# Editing an antibody Fv against a Paenibacillus RNA polymerase alpha C-terminal domain protein

The binder covers a largely helical surface of its target, where aromatic and aliphatic side chains mix with polar ones and with short loops. That target is a Paenibacillus protein containing the C-terminal domain of the DNA-directed RNA polymerase alpha subunit, and the sequence shown may be just one domain of it. Nothing here was measured: the structures and the effects on binding all come from computer prediction.

Target: MGSTFTATGTPLKYQFPMDEVYYKQSIYILASGSRRNPRSIARVLNALHDNGLRTIGDVLRTSLDDLLKLRNFGSTGQQILLELLENFGPGSNL

Starting Fv: VH: EVQLQQSGAELVRAGSSVKMSCKASGYTFTLYPINWVKQRPGQGLEWIGYINPRKGDTKYNEKFKGKTTLTVDKSSSTAYMQLRSLTSEDSAVYFCARLPVSRPSPPLDYWGQGTTLTVSS VL: DIQMTQTTSSLSASLGDRVTISCRASQDIRYRLNWYQQKPDGTVSLLIYYASKLQSGVPSRFSGSGSGTDYSLTISNLEQEDIATYFCQQYFDILLTFGGGTKLEIK

Folding the sequences together gives this model.
Amino acid sequence: MGSTFTATGTPLKYQFPMDEVYYKQSIYILASGSRRNPRSIARVLNALHDNGLRTIGDVLRTSLDDLLKLRNFGSTGQQILLELLENFGPGSNL
Amino acid sequence: EVQLQQSGAELVRAGSSVKMSCKASGYTFTLYPINWVKQRPGQGLEWIGYINPRKGDTKYNEKFKGKTTLTVDKSSSTAYMQLRSLTSEDSAVYFCARLPVSRPSPPLDYWGQGTTLTVSS
Amino acid sequence: DIQMTQTTSSLSASLGDRVTISCRASQDIRYRLNWYQQKPDGTVSLLIYYASKLQSGVPSRFSGSGSGTDYSLTISNLEQEDIATYFCQQYFDILLTFGGGTKLEIK
């Protein structure tokens, strides 16, 4: 697969499986699990929200490559988001 | 009909600890973080922190980190806040409030009735 | 910390009046601003979220506006039940902070 950031082909939901009941949840609840600087977390979540990605489902339907195209959202923001998704994780439904 | 029912007023001695409760009903408890807010007379509202019942993870206002512990009991849909090493500065009304899931922004959409804490010497 | 300032701590108005309550943030919060009502009995309820979105069940005489650092809550056609203290609150930062409140009384 030679496409750089094959955003159109690899939604994040395949890396971060979770029960669809969580897809309606606000992205702001992702803040609880991270050890990162709170200002950095807030900056990431605010940027996602400003780009129209306002629920966990909105985020999971995008790809890594599409995230890098967002305004005010770079590779550091992507790294923080991936950490937030990993920490949130799929464990509560089981 | 979402309800957050808080435990009754407390009168406690300085130096002791207190644990107050917030029982949720009318919704799926594990989907909504519970926030805690302090209100002293004449000082407005201060955010203490929140707990996500899903995994029990917390965020605290740094001012309250050494003072407070937030926990949940999923089986009774109840959130708890423990305050330790009580002083007169801890005398206040304490609210629990819910963070909704079905909106793009996180308002505190339902609030408990408040628990009044009075710390005596 | 993001400071939220409500410079008017107390306000008196007549039934039927249009009342505007101001809230200023110490930095741009890009609409991450909520308004709450606290009745005299102490009960708190949400009125407005994301600066201008009306909570379900809240009368349409309530509205919110503003941007950047300056936000307002407007109550048109003031009613007796609107006697309360009104708080703004930002969530631009993880550390949530509230304005000091504006107490509204009816003459």
């Amino acid at each position: 697969m030679g496409s750089t950031f094959t955003a159109t082909g690899t939604p994040l939901k395949y890396q971060f499986p979770m029960d669809e009941v969580y897809y309606k949840q606000s992205i702001y609840i992702l803040a609880s699990g991270s050890r990162r600087n709170p200002r950095s977390i807030a900056r990431v979540l605010n940027a996602l929200h400003d780009n129209g990605l306002r629920t966990i489902g909105d985020v999971l339907r995008t790809s890594l490559d599409d995230l890098l195209k967002l305004r005010n959202f770079g590779s550091t923001g992507q790294q923080i988001l991936l950490e937030l998704l990993e920490n949130f994780g799929p464990g509560s439904n089981l | 009909e979402v309800q957050l029912q808080q435990s009754g007023a407390e009168l406690v001695r300085a130096g002791s600890s207190v644990k107050m409760s917030c029982k949720a009903s009318g919704y799926t408890f594990t989907l909504y973080p519970i926030n805690w807010v302090k209100q002293r007379p004449g000082q407005g509202l201060e955010w203490i922190g929140y707990i996500n019942p899903r995994k029990g993870d917390t965020k605290y206002n740094e001012k309250f980190k050494g003072k407070t512990t937030l926990t949940v009991d999923k089986s009774s849909s109840t959130a708890y806040m423990q305050l330790r090493s009580l002083t007169s500065e801890d005398s206040a009304v304490y609210f629990c409030a819910r963070l909704p899931v079905s909106r793009p922004s996180p308002p505190l959409d339902y609030w408990g009735q408040g628990t009044t804490l009075t710390v005596s010497s | 910390d993001i400071q939220m300032t409500q410079t008017t701590s107390s306000l008196s108005a007549s039934l039927g009046d249009r009342v505007t309550i101001s809230c200023r943030a110490s930095q741009d919060i890009r609409y991450r601003l909520n308004w709450y009502q606290q009745k005299p009995d102490g009960t708190v309820s949400l009125l407005i979220y994301y600066a201008s979105k009306l909570q379900s069940g809240v009368p349409s005489r309530f509205s919110g506006s503003g941007s950047g650092t300056d936000y307002s809550l407007t109550i048109s056609n003031l009613e007796q039940e609107d006697i309360a203290t009104y708080f703004c609150q930002q969530y631009f930062d993880i550390l949530l902070t509230f304005g000091g409140g504006t107490k509204l009384e009816i003459k």

Numbering runs sequentially along each chain instead of following an antibody scheme. Binder residues are marked VH or VL, and the others belong to the target. Each design is compared with the baseline, the best design up to that point.

## Design 1: VL D93→E

VL D93, in CDR-L3, only grazes target P38, R39 and A42. Does lengthening it to glutamate improve complementarity at the interface?

Result: No, predicted binding worsens greatly. The Fv no longer settles into a reliable position on the target. The charge is the same, so the extra methylene may fit poorly here, though such faint contacts hardly explain so large a loss.

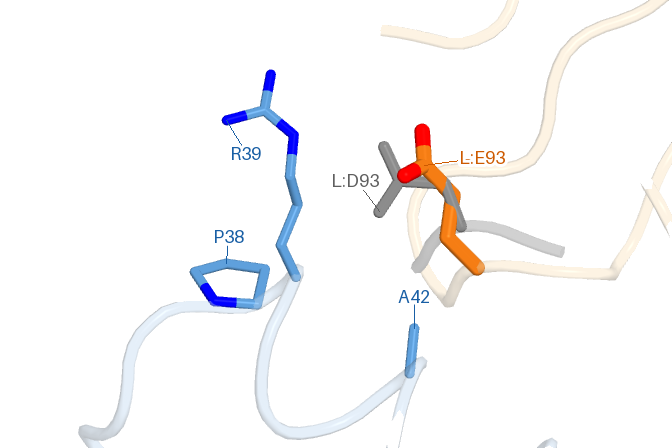
VL D93→E laid onto the baseline pose near target P38, R39 and A42, with the old side chain gray, the new one orange and target residues blue. Dashes in these pictures mark polar contacts in a single prediction; some don't hold up in repeat predictions, and the text doesn't count them.

## Design 2: VL Y91→V

VL Y91, also in CDR-L3, rests against target Y28. After a change to valine, does the Fv bind more or less avidly?

Result: Far less avidly, the prediction suggests, and the placement of the Fv becomes uncertain. Valine is hydrophobic, but it probably lacks the reach and broad face with which one aromatic ring meets another.

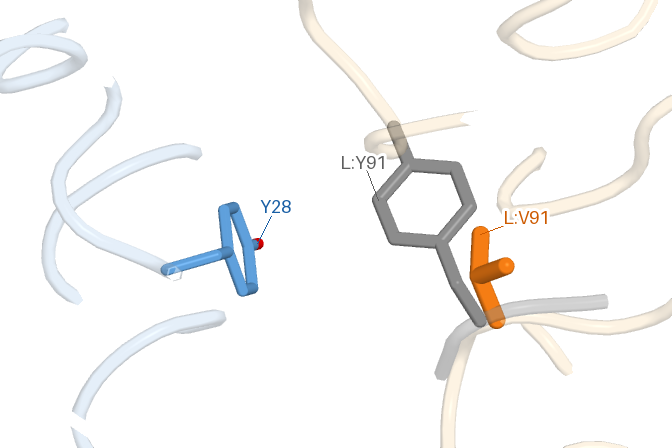
VL Y91→V beside target Y28.

## Design 3: VH P104→T

VH P104, in CDR-H3, lies against target R54. Is threonine a gain-of-affinity substitution here?

Result: No, it sharply reduces predicted affinity, leaving no dependable model of the complex. Proline restricts the backbone and offers a compact nonpolar ring. Threonine may give up both the loop's shape and its fit against the arginine.

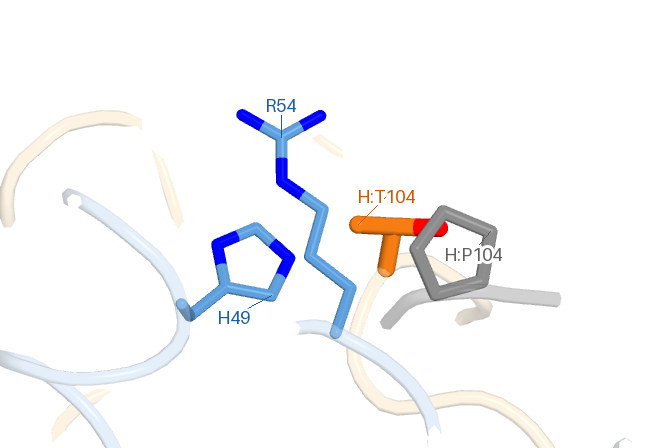
VH P104→T laid onto the baseline pose, with target H49 and R54.

## Design 4: VH P33→N and VH D57→N

VH P33, in CDR-H1, touches target I29, while VH D57, in CDR-H2, sits against target S32 and hydrogen-bonds to it. Would asparagine at both positions tighten or loosen the grip?

Result: Loosen it, and by a wide predicted margin. No trustworthy binding arrangement emerges. A polar amide may suit the isoleucine poorly, and a neutral one accepts hydrogen bonds less strongly than aspartate. Either edit could be responsible.

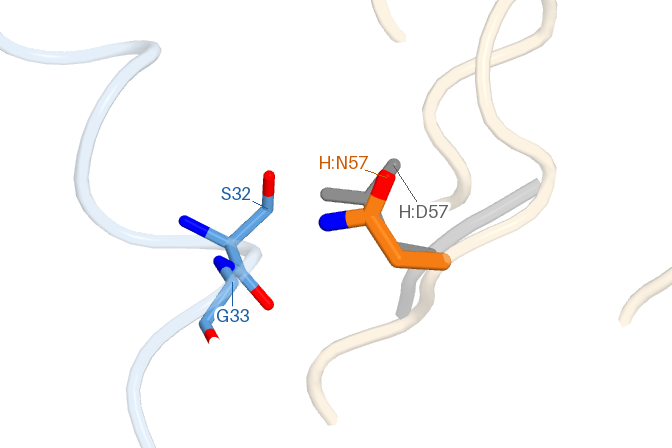
VH D57→N with target S32 and G33.

## Design 5: VL L96→W

VL L96, in CDR-L3, has no lasting contact with the target. Does the larger tryptophan improve complementarity?

Result: No, modelled binding is about the same. The tryptophan also stays out of steady contact, although elsewhere VH R54 gains a hydrogen bond to target Y22. The bulk appears tolerated without being useful, and the starting Fv remains the baseline.

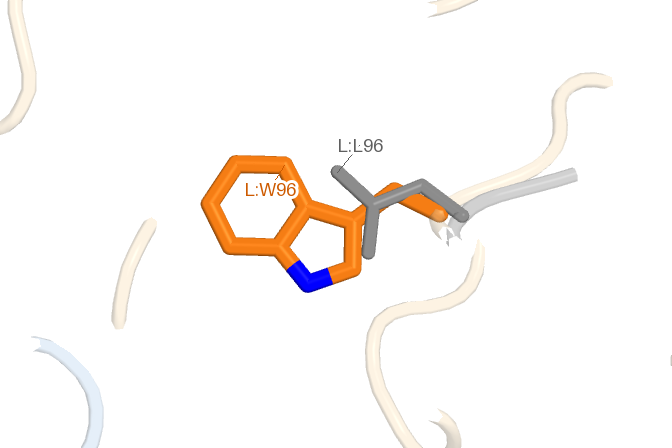
VL L96→W, with no target residue close enough to draw.

## Design 6: VH P107→S

VH P107 sits in CDR-H3 and does not consistently touch the target. With serine in its place, does the Fv bind more or less avidly?

Result: Much more avidly, according to the prediction, and this design becomes the baseline. The serine makes no regular contact either, but VL I94 gains packing against target Y28 and loses it against P38. The benefit is presumably indirect: releasing this proline's constraint may let CDR-H3 and the neighboring light-chain loop settle more favorably.

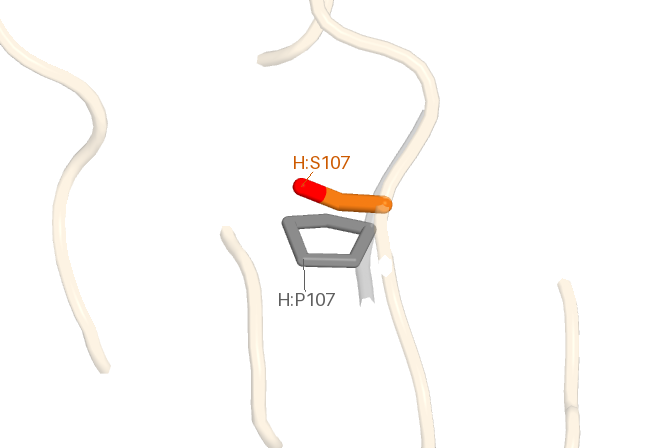
VH P107→S, with no target residue near enough to show.

## Design 7: VH V101→A and VH R103→N

In the baseline's CDR-H3, VH V101 brushes target V21, K24 and Q25, and VH R103 brushes K24, Q25 and S26. Is the change to alanine and asparagine a gain-of-affinity pair?

Result: Yes, predicted affinity improves, and both edits join the baseline. The alanine stays in light contact with target K24 and Q25, and the asparagine with S26 alone. Smaller side chains may ease crowding, and losing the arginine may relieve repulsion from target K24. Their separate contributions are unknown.

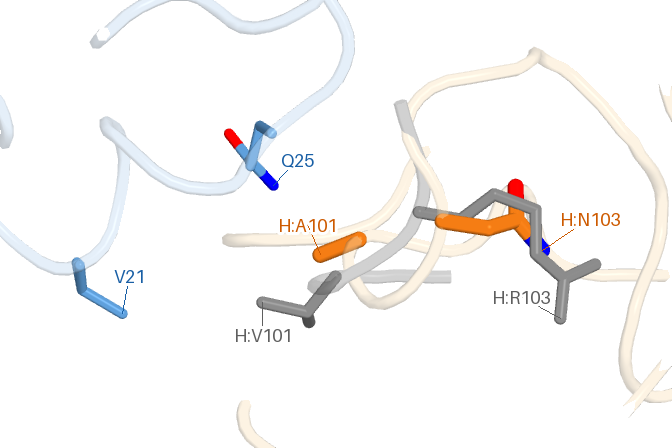
VH V101→A and VH R103→N with target V21 and Q25.

## Design 8: VH S105→R

VH S105, in CDR-H3, makes glancing contact with target S26 and H49. Would arginine tighten or loosen the grip?

Result: Loosen it considerably, as modelled. The arginine finds no stable partner on the target. VH P104 loses its backbone hydrogen bond to target S26, and VH R54 loses its bonds to the backbone of target G89 and P90. A long, charged side chain probably fits badly here and shifts the Fv enough to disturb distant contacts.

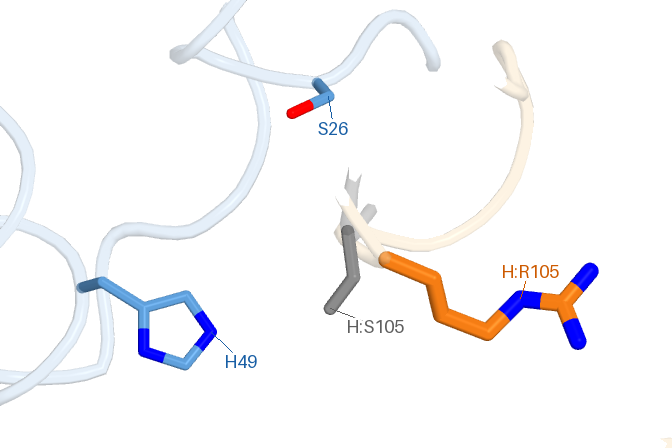
VH S105→R with target S26 and H49.

## Design 9: VH K55→S and VL R32→L

VH K55, in CDR-H2, hydrogen-bonds to the backbone of target N87 and F88. VL R32, in CDR-L1, hydrogen-bonds to target Y28 and N46, lies against N46 and forms a salt bridge with D50. Do serine and leucine, respectively, improve complementarity?

Result: No, computed binding worsens severely, and the docking becomes unreliable. Serine likely falls short of the backbone that lysine reaches, and leucine's side chain can form neither hydrogen bonds nor a salt bridge. The loss cannot be assigned to one edit.

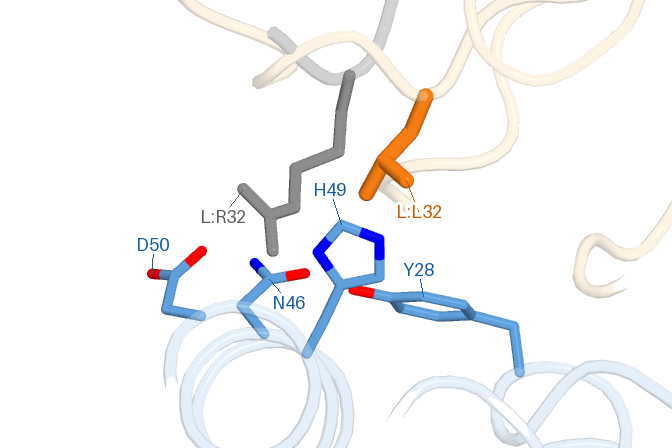
VL R32→L with target Y28, N46, H49 and D50.

## Design 10: VH P104→Y and VL R32→L

In the current baseline, VH P104 leans on target R54 and hydrogen-bonds through its backbone to S26. VL R32 engages target Y28, N46 and D50 as before. With tyrosine replacing the proline and leucine the arginine, does the Fv bind more or less avidly?

Result: Far less avidly, it seems from the prediction, which cannot place the Fv with any certainty. Both designs carrying VL R32→L fare badly, making it a suspect, but it is never tested alone. Losing VH P104 is already costly in design 3, so the tyrosine could matter as much.

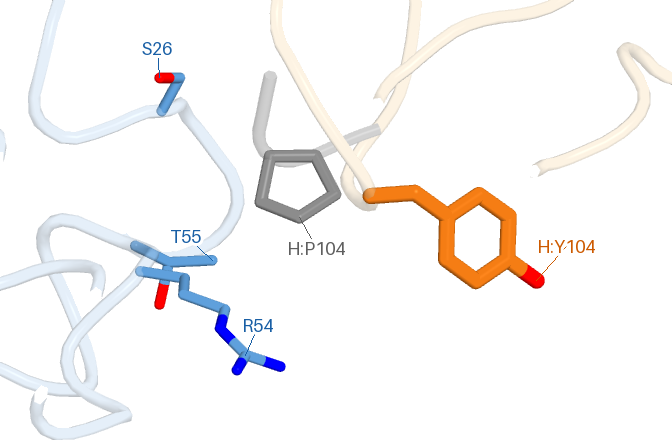
VH P104→Y laid onto the baseline pose, with target S26, R54 and T55.

## Design 11: VH P104→S and VL F92→G

VH P104 contacts target S26 and R54. VL F92, in CDR-L3, lies against target N46 and hydrogen-bonds to it through its backbone. Are serine and glycine, respectively, gain-of-affinity substitutions?

Result: No, together they reduce predicted affinity. Both backbone hydrogen bonds survive, but the packing against target R54 and N46 disappears. This suggests that one or both rings supply a fit that backbone bonds alone cannot replace.

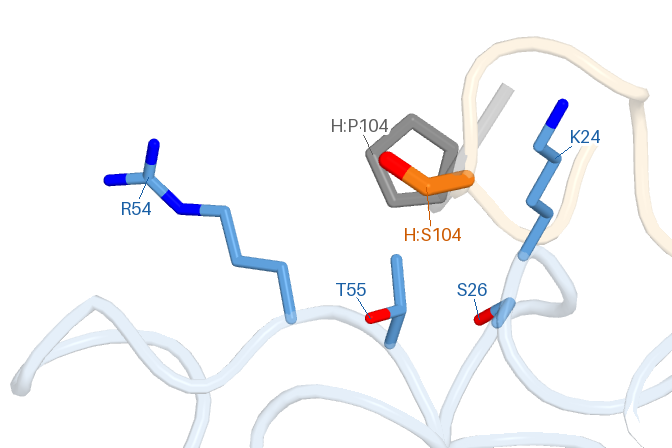
VH P104→S with target K24, S26, R54 and T55.

## Design 12: VH N103→T and VL F92→E

VH N103 just skims target S26, while VL F92 meets target N46 with both ring and backbone. Would threonine at the first position and glutamate at the second tighten or loosen the grip?

Result: Loosen it drastically, the calculation suggests, with no convincing bound arrangement left. Glutamate removes the ring and brings negative charge near target N46, a helical turn from the acidic D50. That is a plausible cause, but the branched threonine could also upset CDR-H3.

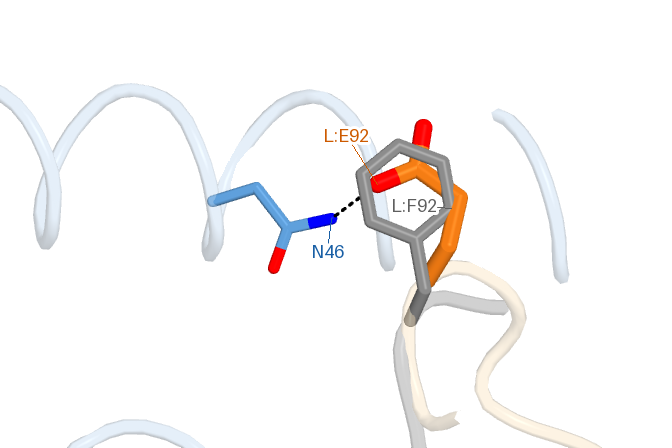
VL F92→E beside target N46.

## Design 13: VL Y50→S

VL Y50, in CDR-L2, is seated against target H49. Does serine improve complementarity here?

Result: No, predicted binding worsens. The serine has no sustained contact with the target. It keeps a hydroxyl group but is much shorter, so tyrosine's value probably lies in a ring that reaches the histidine.

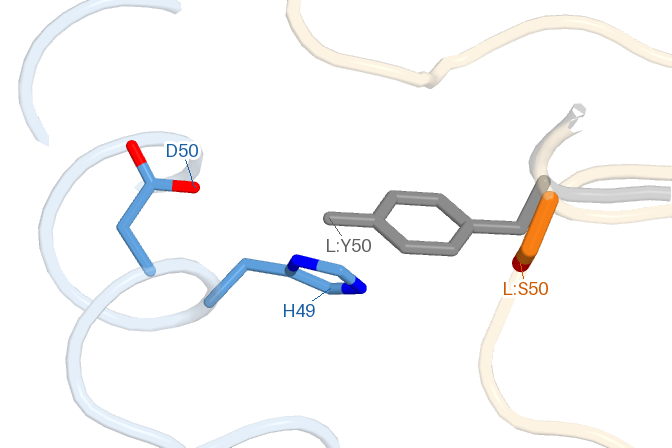
VL Y50→S with target H49 and D50.

## Design 14: VL L96→W on the edited baseline

VL L96 still lacks steady target contact, but the baseline now carries VH A101, N103 and S107. After the change to tryptophan, does this Fv bind more or less avidly?

Result: Much less avidly, going by the prediction. The tryptophan again makes no lasting contact, and nearby VL I94 loses its packing against target I41. The same edit is about neutral in design 5, so the altered CDR-H3 may leave less room for a bulky neighbor. Tolerance of an edit can depend on the rest of the binder.

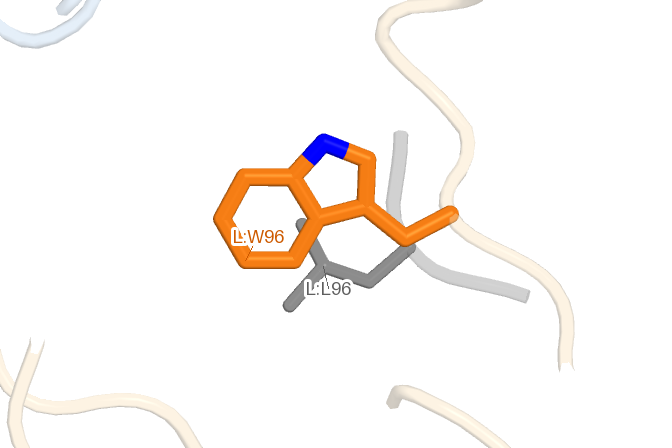
VL L96→W on the edited baseline, with no target residue within drawing range.

## Design 15: VH P100→D

VH P100, near the start of CDR-H3, has no persistent contact with the target. Is aspartate a gain-of-affinity substitution here?

Result: Yes, predicted affinity improves, and the edit is kept. The aspartate itself makes no steady contact, but VH A101 gains a backbone-to-backbone hydrogen bond with target S26, and the backbone of VH P104 gains a bond to H49. VH K59 now also rests against target A31, while VH R54 loses its bond to the P90 backbone. Removing the proline likely lets the loop present its backbone better. Whether the negative charge helps is unclear.

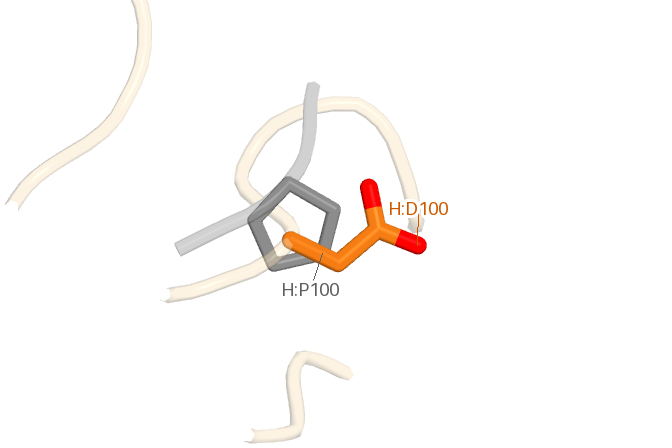
VH P100→D, with no target residue close enough to appear.

## The best design: VH P100→D, V101→A, R103→N and P107→S

Design 15 is the best overall. It is predicted to bind far better than the starting Fv, and its interface is modelled with confidence. All the retained edits lie in CDR-H3, and VL is unchanged.

Final Fv: VH: EVQLQQSGAELVRAGSSVKMSCKASGYTFTLYPINWVKQRPGQGLEWIGYINPRKGDTKYNEKFKGKTTLTVDKSSSTAYMQLRSLTSEDSAVYFCARLDASNPSPSLDYWGQGTTLTVSS VL: DIQMTQTTSSLSASLGDRVTISCRASQDIRYRLNWYQQKPDGTVSLLIYYASKLQSGVPSRFSGSGSGTDYSLTISNLEQEDIATYFCQQYFDILLTFGGGTKLEIK

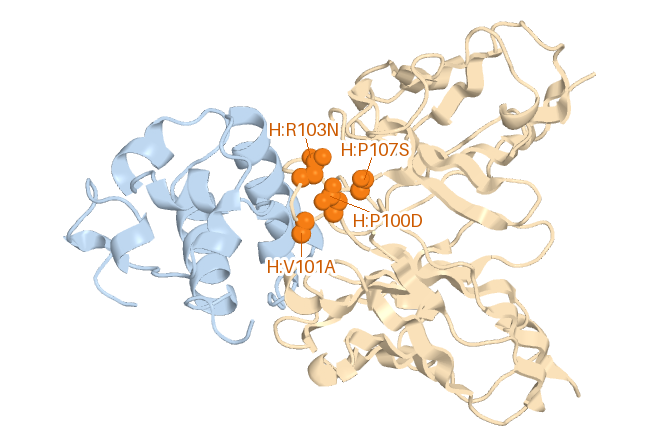
The final complex, with the target pale blue, the binder pale orange and the side chains that differ from the start shown as orange spheres.

## What this target wants from a binder

On the light chain, the predictions favor aromatic rings: VL Y91 against target Y28, VL Y50 against H49 and, less certainly, VL F92 against N46. They also favor keeping VL R32, whose long, positive side chain links target Y28, N46 and D50, although that evidence comes from paired edits. VL R30 adds a salt bridge to D50, and VL I94 gives nonpolar cover to Y28, I41 and A42, but neither is tested.

On the heavy chain, the modelled interface uses nonpolar VH L31 against target V21 and Y22, and VH P33 against I29. Polar VH N52 and D57 hydrogen-bond to target S32, while the long, basic VH R54 and K55 reach the backbone around F88. None of these is edited alone.

In CDR-H3, the predictions favor proline at VH 104 against target R54 and a small serine at VH 105 beside H49, with VH P106 resting on Y28. They prefer aspartate at VH 100 and serine at VH 107 to the original prolines, along with the smaller pair VH A101 and N103. The gains seem to come mainly from how the loop sits against target S26 and H49 and alongside the light chain.

The predictions argue against stripping away rings that touch the target, lengthening VL D93 to glutamate, placing arginine at VH 105, and adding tryptophan at VL 96 once CDR-H3 has been edited.